# Replacements in a nanobody against an ANR family transcriptional regulator

The target was an ANR family transcriptional regulator from Enterobacterales, possibly a single domain of it, and the binder was a nanobody. All structures and changes in binding described here came from computer prediction, with no laboratory measurement.

Target sequence: MNMLNRYSRNGQILRYQRAASLAIRFEINEQWIEANETWNYAARIAPQSRWQMFSRERAQKCKHRYKR

Starting nanobody: QVQLVESGGGLVQAGGSLRLSCAASGFTGEIYFTYWYRQAPGKEREWVAAISSRGGRTRYADSVKGRFTISRDNAKNTVYLQMNSLKPEDTAVYYCNVLAFSEEEGTTNYWGQGTQVTVSA

In silico complex, binder last:
């Protein structure tokens, strides 16, 4: 991995997008615990506050799906 | 290039302990989760434990809760499974599985070769 790409704005966006896409895959597969963890990770690395807030909201929705 | 090597398996008496290691190398992208699975003869492979790479959040199958502990050493890029109070039912090949991103394959699961654990009565 190129160190500049990891710390660049484009690198940060790509890292976020990969995490968010994985979280969505977990949601589709009904793997709610992994989806929650992956959205929380996405929120921690989000390059913008709107993406961070969106990711935290998704994480919370996944958490409500764990068990009834 | 990507390599997962399990170690630490062996023969142990019931009530004993073993620590399994899963050493990861060659990963250039993000590792998201590491899992332990096991497969006993004549049975389907079953999930045992999971750890998230960033938060360290752990989960366990009901059959091993309170006896097994999964942990991670980020400096060594190694995940461990501490197995205490072993029972003959724990006899299986134990597999490490890593969910990670690589540019070559995207986000996918990588499997180790497995390590045998045998628990005698």
């Amino acid at each position: 991995m190129n160190m500049l790409n990891r710390y660049s704005r484009n690198g940060q966006i790509l890292r976020y997008q990969r995490a968010a896409s994985l979280a969505i895959r977990f949601e589709i597969n009904e793997q709610w615990i992994e989806a929650n963890e992956t959205w929380n990770y996405a929120a921690r690395i989000a390059p913008q506050s709107r993406w961070q807030m969106f990711s935290r909201e998704r994480a919370q929705k996944c958490k409500h799906r764990y068990k009834r | 290039q990507v390599q997962l090597v399990e170690s630490g398996g062996g023969l142990v008496q019931a009530g004993g302990s073993l620590r399994l290691s899963c050493a990861a190398s060659g990963f250039t992208g993000e590792i998201y989760f590491t899992y332990w699975y096991r497969q006993a003869p004549g049975k389907e492979r079953e999930w045992v434990a999971a750890i998230s790479s960033r938060g360290g959040r752990t989960r366990y199958a009901d059959s091993v809760k309170g006896r097994f502990t999964i942990s991670r050493d980020n400096a060594k890029n190694t995940v461990y499974l501490q197995m205490n109070s072993l029972k003959p039912e724990d006899t299986a090949v134990y597999y490490c599985n890593v969910l990670a991103f690589s540019e070559e394959e995207g986000t996918t699961n990588y499997w180790g070769q497995g390590t045998q654990v045998t628990v005698s009565a």

Numbering runs sequentially along each chain, without an antibody numbering scheme. Residues belong to the nanobody unless marked as the target's.

The starting design lay across a largely helical surface, using all three binding loops. In CDR1, Glu30 formed a salt bridge with target Arg15 and a hydrogen bond with target Tyr41. Tyr32 rested against target Ala19, Leu22 and Tyr41, and Phe33 against target Phe26, Glu34 and Glu37. In CDR2, Ser52, Arg57 and Arg59 engaged those glutamates, while Arg54 met target Tyr41. In CDR3, Leu99, Phe101 and Thr107 covered the target's stretch from Arg18 to Phe26.

Each trial was built on, and compared with, the best design so far, called the parent sequence.

## Trial 1: glycine 29 to alanine

Gly29, in CDR1, had no lasting contact with the target. The calculation disfavored alanine here. Ala29 made no contact either, but the nanobody moved: Ile31 and Tyr35 gained contacts, while Glu30 lost its bonds to target Arg15 and Tyr41, and Tyr32 left target Leu22. Glycine may have allowed a loop shape that positioned its neighbors.

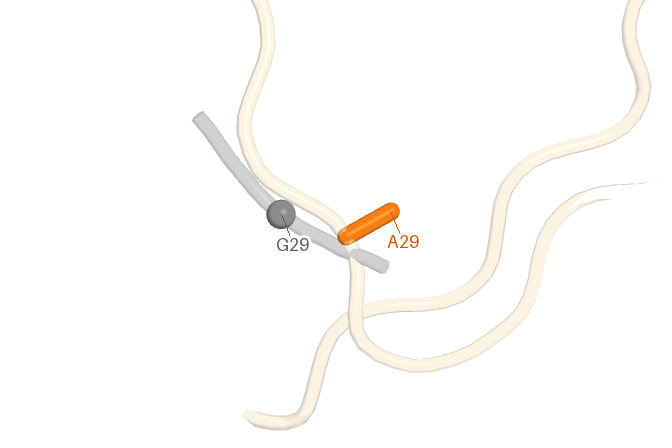
Glycine 29 (gray) to alanine (orange), with the old binder overlaid on the new pose and no target residue (blue in other close-ups) near enough to draw. Here and below, any dashes link polar atoms that lie close in one sampled model; the text goes by what most predictions agree on, which may be fewer bonds.

## Trial 2: glutamate 30 to tyrosine

Glu30 linked target Arg15 and Tyr41. Its replacement was predicted to impair binding. Tyr30 still leaned on target Tyr41 but made neither the salt bridge nor the hydrogen bond. Tyr32 gained target Thr38, and Arg54 lost target Tyr41. A neutral ring probably could not make up for the missing carboxylate.

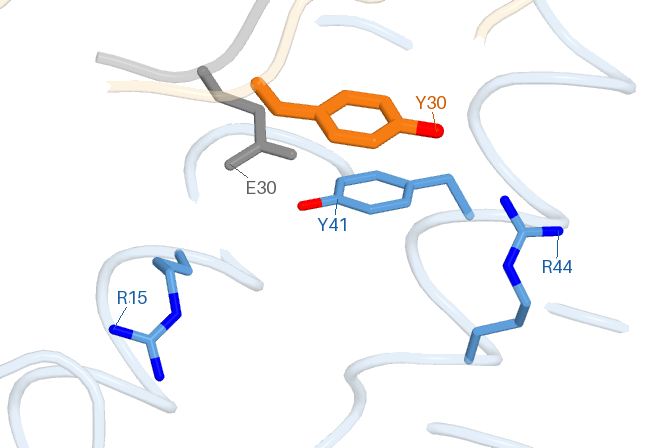
Glutamate 30 to tyrosine, with target Arg15, Tyr41 and Arg44.

## Trial 3: threonine 28 to tryptophan and threonine 107 to tyrosine

Thr28, in CDR1, only grazed target Met1, while Thr107 touched target Leu22 and made a backbone hydrogen bond with target Arg25. The pair was disfavored by the calculation. Trp28 found no regular partner, and Tyr107 contacted target Arg18 and Leu22 without the hydrogen bond. The nanobody shifted, taking Tyr32 off target Leu22 and Tyr41. Either bulky ring could have been responsible.

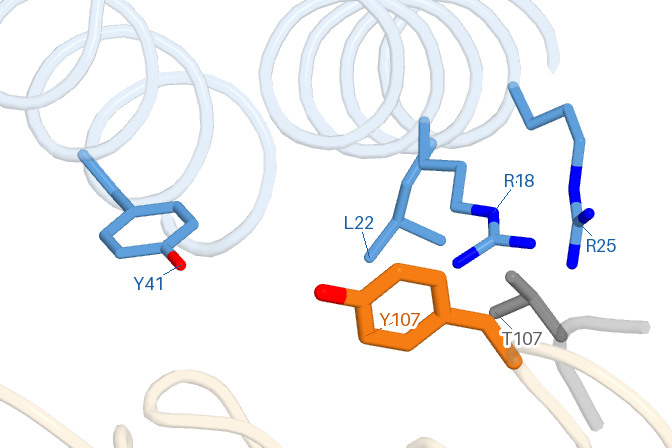
Threonine 107 to tyrosine, with target Arg18, Leu22, Arg25 and Tyr41.

## Trial 4: tyrosine 35 to phenylalanine

Tyr35, in CDR1, only brushed target Phe26 and Glu34. Removing its hydroxyl was predicted to impair binding severely, and the variant could not be placed reliably on the target. Such light contacts did not explain so large an effect, although the hydroxyl may have suited the nearby glutamate.

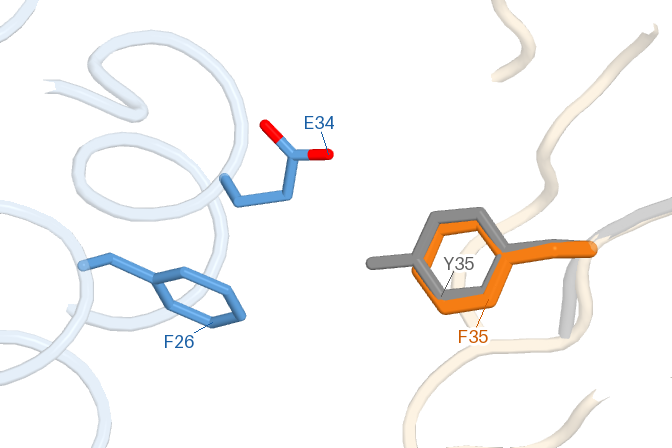
Tyrosine 35 to phenylalanine, overlaid on the earlier pose, with target Phe26 and Glu34.

## Trial 5: tyrosine 32 to phenylalanine

Tyr32 sat against target Ala19, Leu22 and Tyr41. The calculation strongly disfavored phenylalanine. The new ring kept target Leu22 and Tyr41 but lost Ala19, and the nanobody settled differently. Glu30 lost its salt bridge, while Arg57 reached target Ile33 and Glu103 made a backbone hydrogen bond with target Arg18. The hydroxyl may have helped seat CDR1, though no hydrogen bond to the target had been seen for it.

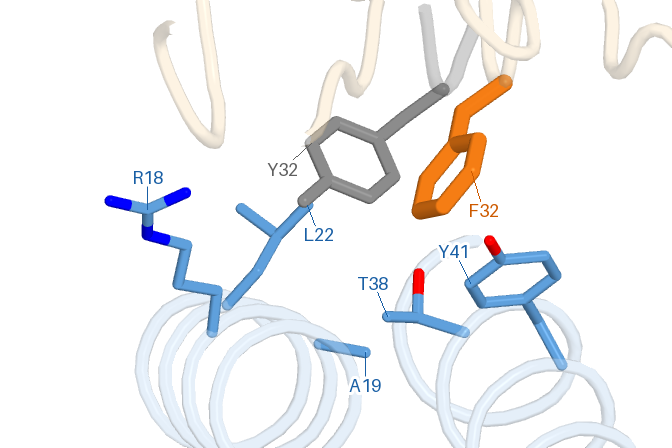
Tyrosine 32 to phenylalanine, with target Arg18, Ala19, Leu22, Thr38 and Tyr41.

## Trial 6: arginine 54 to histidine

Arg54 lay against the target's Tyr41. Histidine was predicted to improve binding, and this variant became the parent sequence. His54 touched the same residue, so the contacts alone did not explain the gain. A compact, mostly neutral ring may have suited the tyrosine better than a flexible cation, especially with target Arg44 nearby.

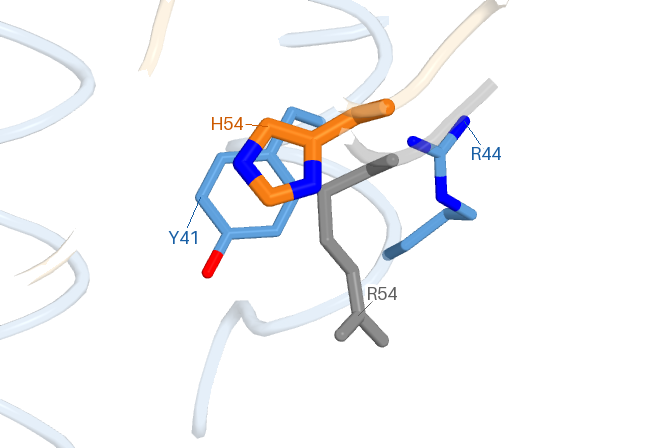
Arginine 54 to histidine, with target Tyr41 and Arg44.

## Trial 7: phenylalanine 33 to tyrosine

Phe33 nestled among target Phe26, Glu34 and Glu37. Tyrosine left predicted binding essentially unchanged and was not carried forward. It kept those contacts and added hydrogen bonds to target Glu37, Thr38 and the backbone of Glu34. Burying a hydroxyl costs it its bonds to water, which may have cancelled the gain.

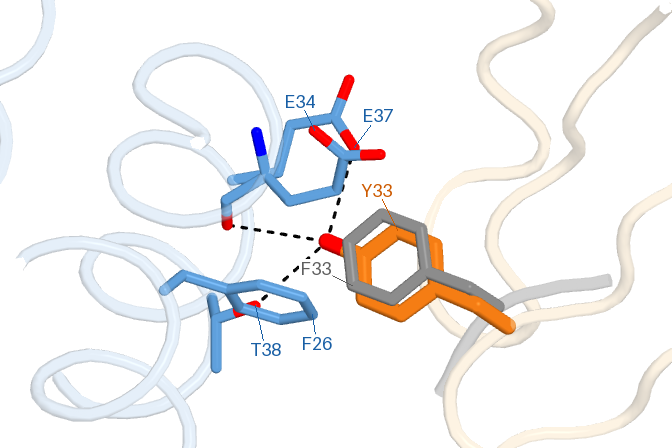
Phenylalanine 33 to tyrosine, with target Phe26, Glu34, Glu37 and Thr38.

## Trial 8: histidine 54 to arginine and glutamate 104 to tyrosine

His54 contacted target Tyr41, whereas Glu104, in CDR3, had no consistent partner. Together the replacements were predicted to impair binding. Arg54 still met target Tyr41, and Tyr104 stayed clear of the target. Undoing trial 6 was the likely cause, though an effect of Tyr104 could not be excluded.

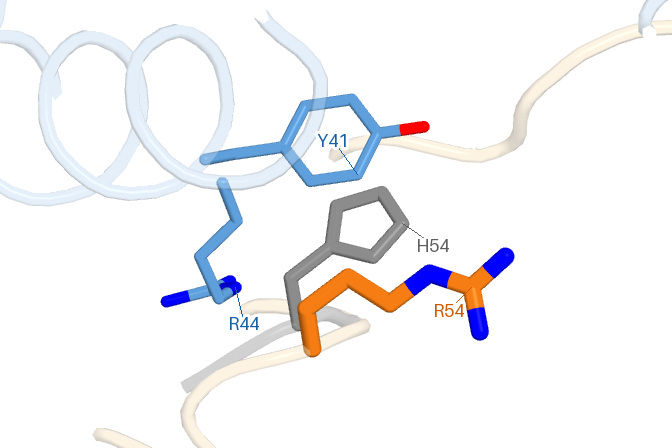
Histidine 54 to arginine, with target Tyr41 and Arg44.

## Trial 9: glutamate 30 to arginine and phenylalanine 33 to arginine

Glu30 bonded to target Arg15 and Tyr41, and Phe33 met target Phe26, Glu34 and Glu37. This combination was heavily disfavored by the calculation, which found no dependable arrangement for the complex. Arg30 would have faced a like charge in target Arg15, and Arg33 removed an aromatic ring from the interface. Either might have been enough.

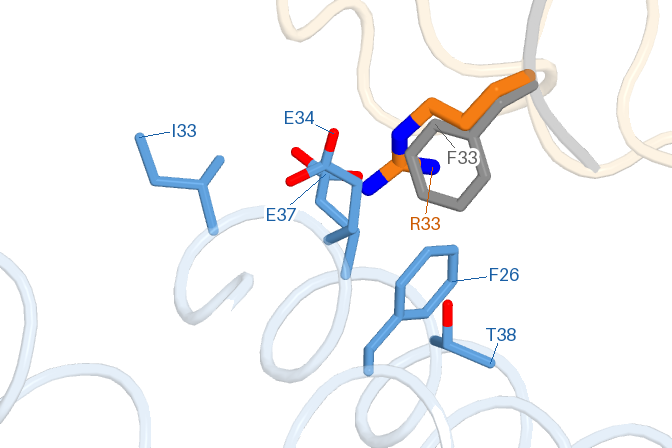
Phenylalanine 33 to arginine, overlaid on the earlier pose, with target Phe26, Ile33, Glu34, Glu37 and Thr38.

## Trial 10: arginine 59 to methionine and phenylalanine 101 to tryptophan

Arg59 touched target Ile33 and formed a salt bridge with target Glu34, while Phe101 lay against target Arg18. The calculation favored the pair, and both entered the parent sequence alongside His54. Met59 contacted target Ile33 and Glu34, and Trp101 stayed on target Arg18. The salt bridge at position 59 disappeared, as did that between Arg57 and target Glu37. Methionine may have suited the nonpolar isoleucine, and tryptophan offered the arginine a broader aromatic face, but their contributions could not be separated.

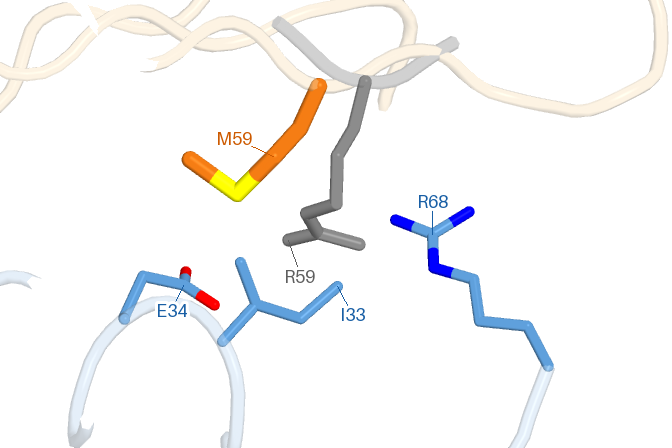
Arginine 59 to methionine, with target Ile33, Glu34 and Arg68.

## Trial 11: arginine 57 to lysine

Arg57 rested on target Glu37 and hydrogen-bonded to target Tyr66. The calculation was indifferent to lysine, so arginine stayed. Lys57 lost the hydrogen bond but touched target Ile33 as well as Glu37. Another long, positive side chain apparently served equally well.

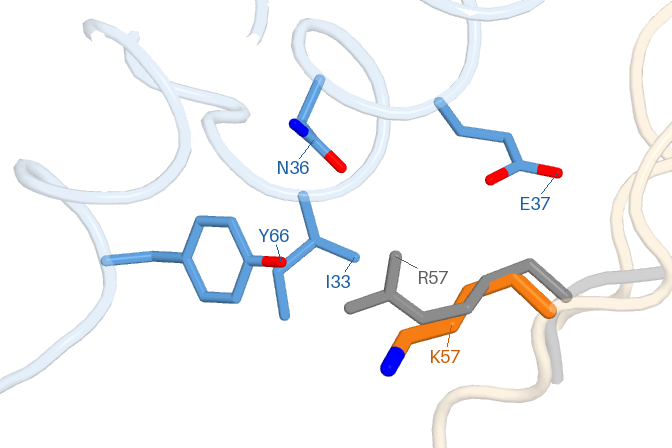
Arginine 57 to lysine, with target Ile33, Asn36, Glu37 and Tyr66.

## Trial 12: tyrosine 35 to histidine and methionine 59 to isoleucine

In this parent sequence Tyr35 hydrogen-bonded to target Glu34, and Met59 touched target Ile33 and Glu34. The two replacements were predicted to impair binding. The shorter His35 fell out of contact, while Ile59 kept methionine's partners. Arg57 gained a hydrogen bond to target Asn36, and Thr107 a contact with target Arg25. Losing the tyrosine hydroxyl would fit trial 4, but isoleucine may also have contributed.

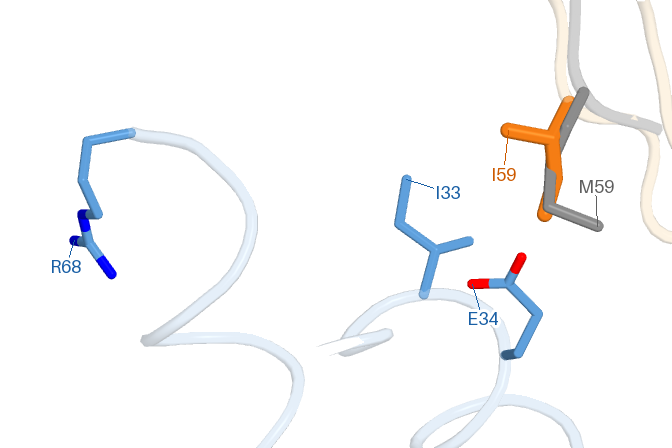
Methionine 59 to isoleucine, with target Ile33, Glu34 and Arg68.

## Trial 13: histidine 54 to serine

His54 sat against target Tyr41. Serine was disfavored by the calculation. It left that ring and only skimmed target Glu37, while in CDR3 Thr107 lost target Leu22 and Arg25. Serine was probably too small to cover the tyrosine, suggesting that histidine offered more than the removal of arginine's charge.

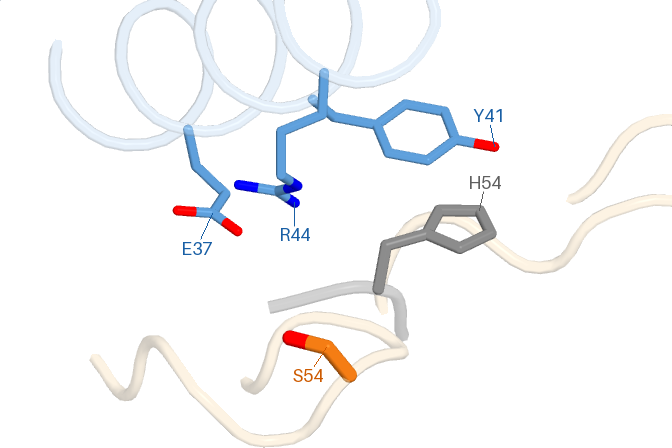
Histidine 54 to serine, with target Glu37, Tyr41 and Arg44.

## Trial 14: glutamate 30 to aspartate and serine 52 to glycine

Glu30 engaged target Arg15 and Tyr41, and Ser52 touched and hydrogen-bonded to target Glu37. Predicted binding hardly changed, and the parent sequence was kept. Asp30 reproduced the glutamate's interactions, whereas Gly52 made only faint contact. Tyr32 regained target Ala19 and Tyr41, and His54 made a backbone hydrogen bond with target Arg44. Arg57 lost target Glu37, and Thr107 its hydrogen bond. These changes may have balanced, with the preserved carboxylate mattering more than its reach.

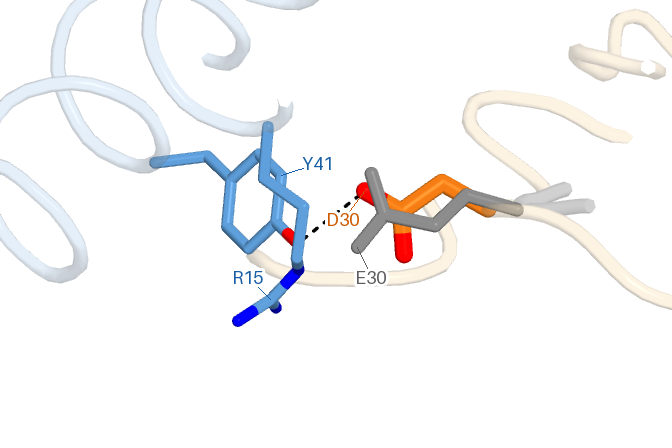
Glutamate 30 to aspartate, with target Arg15 and Tyr41.

## Trial 15: phenylalanine 33 to isoleucine

The ring of Phe33 contacted target Phe26, Glu34 and Glu37. A large loss of binding was predicted for isoleucine. The nanobody adopted a different pose, with the new side chain against target Ile24 and Ile28. Since tyrosine had been tolerated, the original site seemed to need a flat aromatic ring rather than just a hydrophobic group.

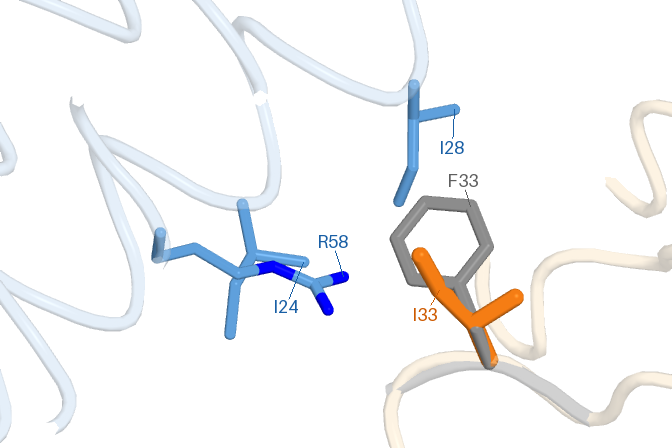
Phenylalanine 33 to isoleucine, with the old binder overlaid on the new pose, showing target Ile24, Ile28 and Arg58.

## Trial 16: tryptophan 101 to aspartate

Trp101 lay against target Arg18. The calculation disfavored aspartate, even though it formed a salt bridge with that arginine. Tyr32 and Arg57 gained contacts, but Glu30 lost its salt bridge, and the backbone hydrogen bonds of Gly55 with target Glu37 and Thr107 with target Arg25 disappeared. A broad ring probably supported the interface better than a small charged group that competes with water.

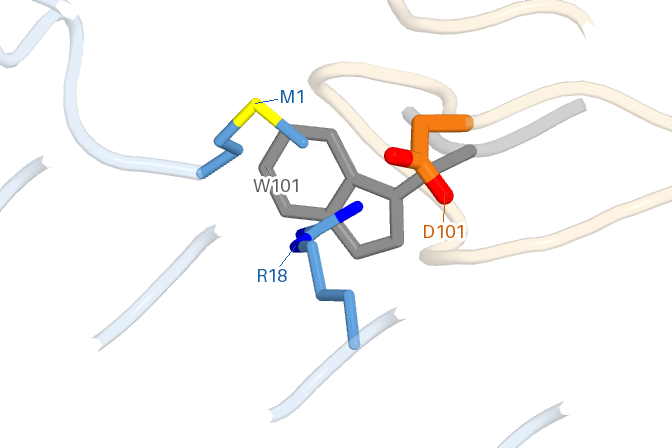
Tryptophan 101 to aspartate, with target Met1 and Arg18.

## Trial 17: leucine 99 to phenylalanine

Leu99 met the hydrophobic patch of target Leu22 and Phe26. Phenylalanine was predicted to impair binding sharply. It touched the same residues, and Arg57 gained target Ile33, but Thr107 lost its bond with target Arg25. The larger, stiffer ring may have crowded CDR3, although these modest contact changes did not fully explain the drop.

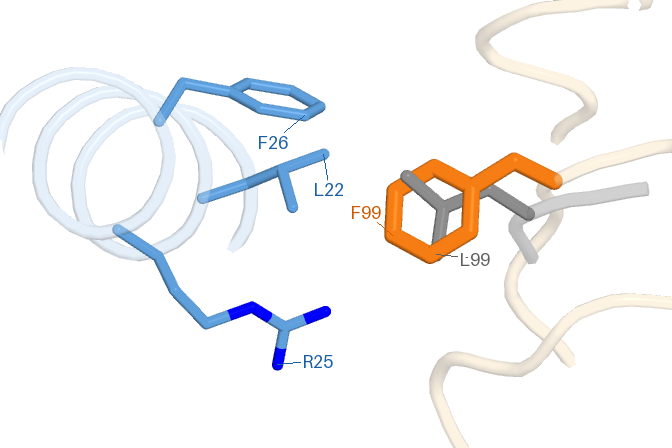
Leucine 99 to phenylalanine, with target Leu22, Arg25 and Phe26.

## Trial 18: arginine 57 to proline

Arg57 reached target Glu37 and Tyr66. Proline was strongly disfavored, and no trustworthy placement of the nanobody emerged. Unlike lysine, proline lacks both length and charge, and its constrained backbone may also have distorted CDR2.

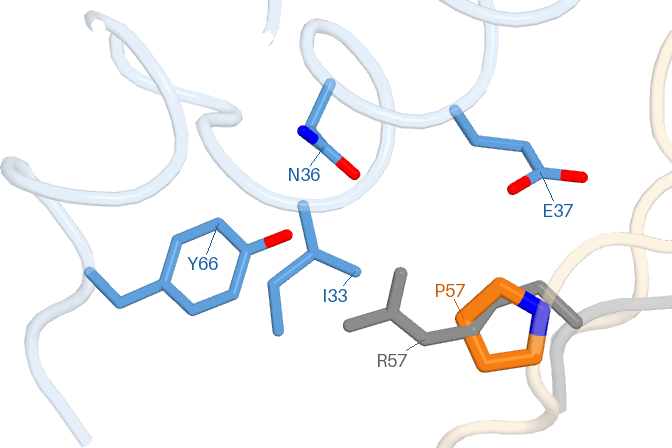
Arginine 57 to proline, overlaid on the earlier pose, with target Ile33, Asn36, Glu37 and Tyr66.

## Trial 19: histidine 54 to arginine

His54 leaned on target Tyr41, now in a parent sequence carrying Met59 and Trp101. Restoring arginine was predicted to impair binding greatly. The nanobody moved, Arg54 held no persistent contact, and Gly55 lost its backbone hydrogen bond with target Glu37. As in trial 6, the compact ring appeared to suit this spot better than the long cation.

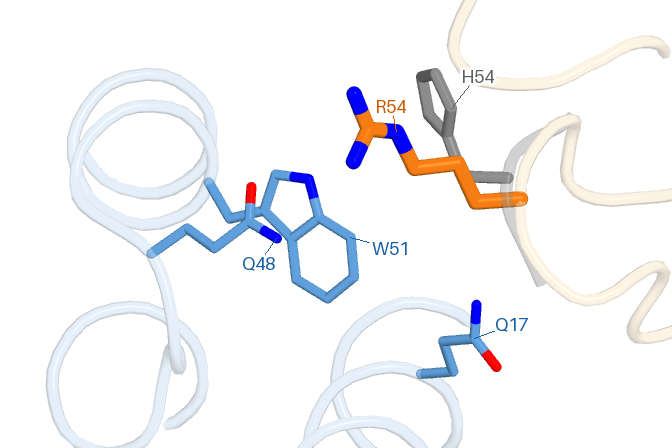
Histidine 54 to arginine, with the old binder overlaid on the new pose, showing target Gln17, Gln48 and Trp51.

## The final design

The best design came from trial 10 and carried arginine 54 to histidine, arginine 59 to methionine and phenylalanine 101 to tryptophan. The calculation favored it by a wide margin over the start and modelled its interface confidently.

Final nanobody: QVQLVESGGGLVQAGGSLRLSCAASGFTGEIYFTYWYRQAPGKEREWVAAISSHGGRTMYADSVKGRFTISRDNAKNTVYLQMNSLKPEDTAVYYCNVLAWSEEEGTTNYWGQGTQVTVSA

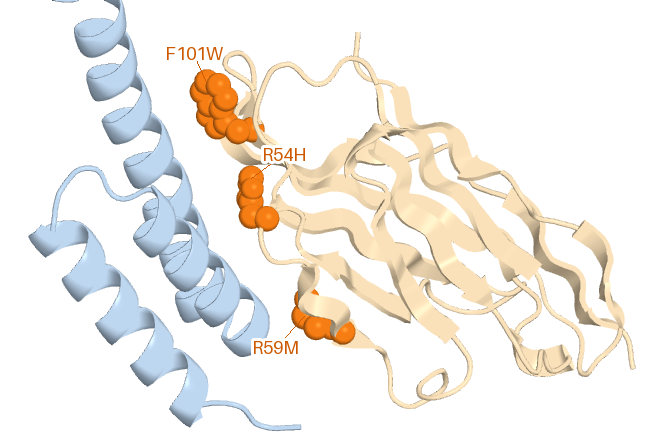
The whole final complex, with the target pale blue, the binder pale orange and the side chains that differ from the start as orange spheres.

## What this target wants from a binder

Around target Leu22 and Phe26, the predictions favored Tyr32, leucine at 99 and an aromatic ring at 33, either phenylalanine or tyrosine. Thr107 bordered this patch and bonded with target Arg25. Near target Arg15 and Tyr41, they favored a carboxylate at 30, histidine at 54 and glycine at 29 to shape the loop.

Along target Ile33, Glu34 and Glu37, the calculation preferred tyrosine at 35 and a long, positive side chain at 57. Methionine at 59 was favored together with tryptophan at 101, where target Arg18 was better matched by a ring than by aspartate.

The predictions argued against removing the hydroxyl of Tyr32 or Tyr35, and against alanine at 29, tyrosine at 30, isoleucine at 33, arginine or serine at 54, proline at 57 and phenylalanine at 99. Extra hydrogen bonds or a new salt bridge did not by themselves improve predicted binding, and the favored replacements were those that left the nanobody seated as before.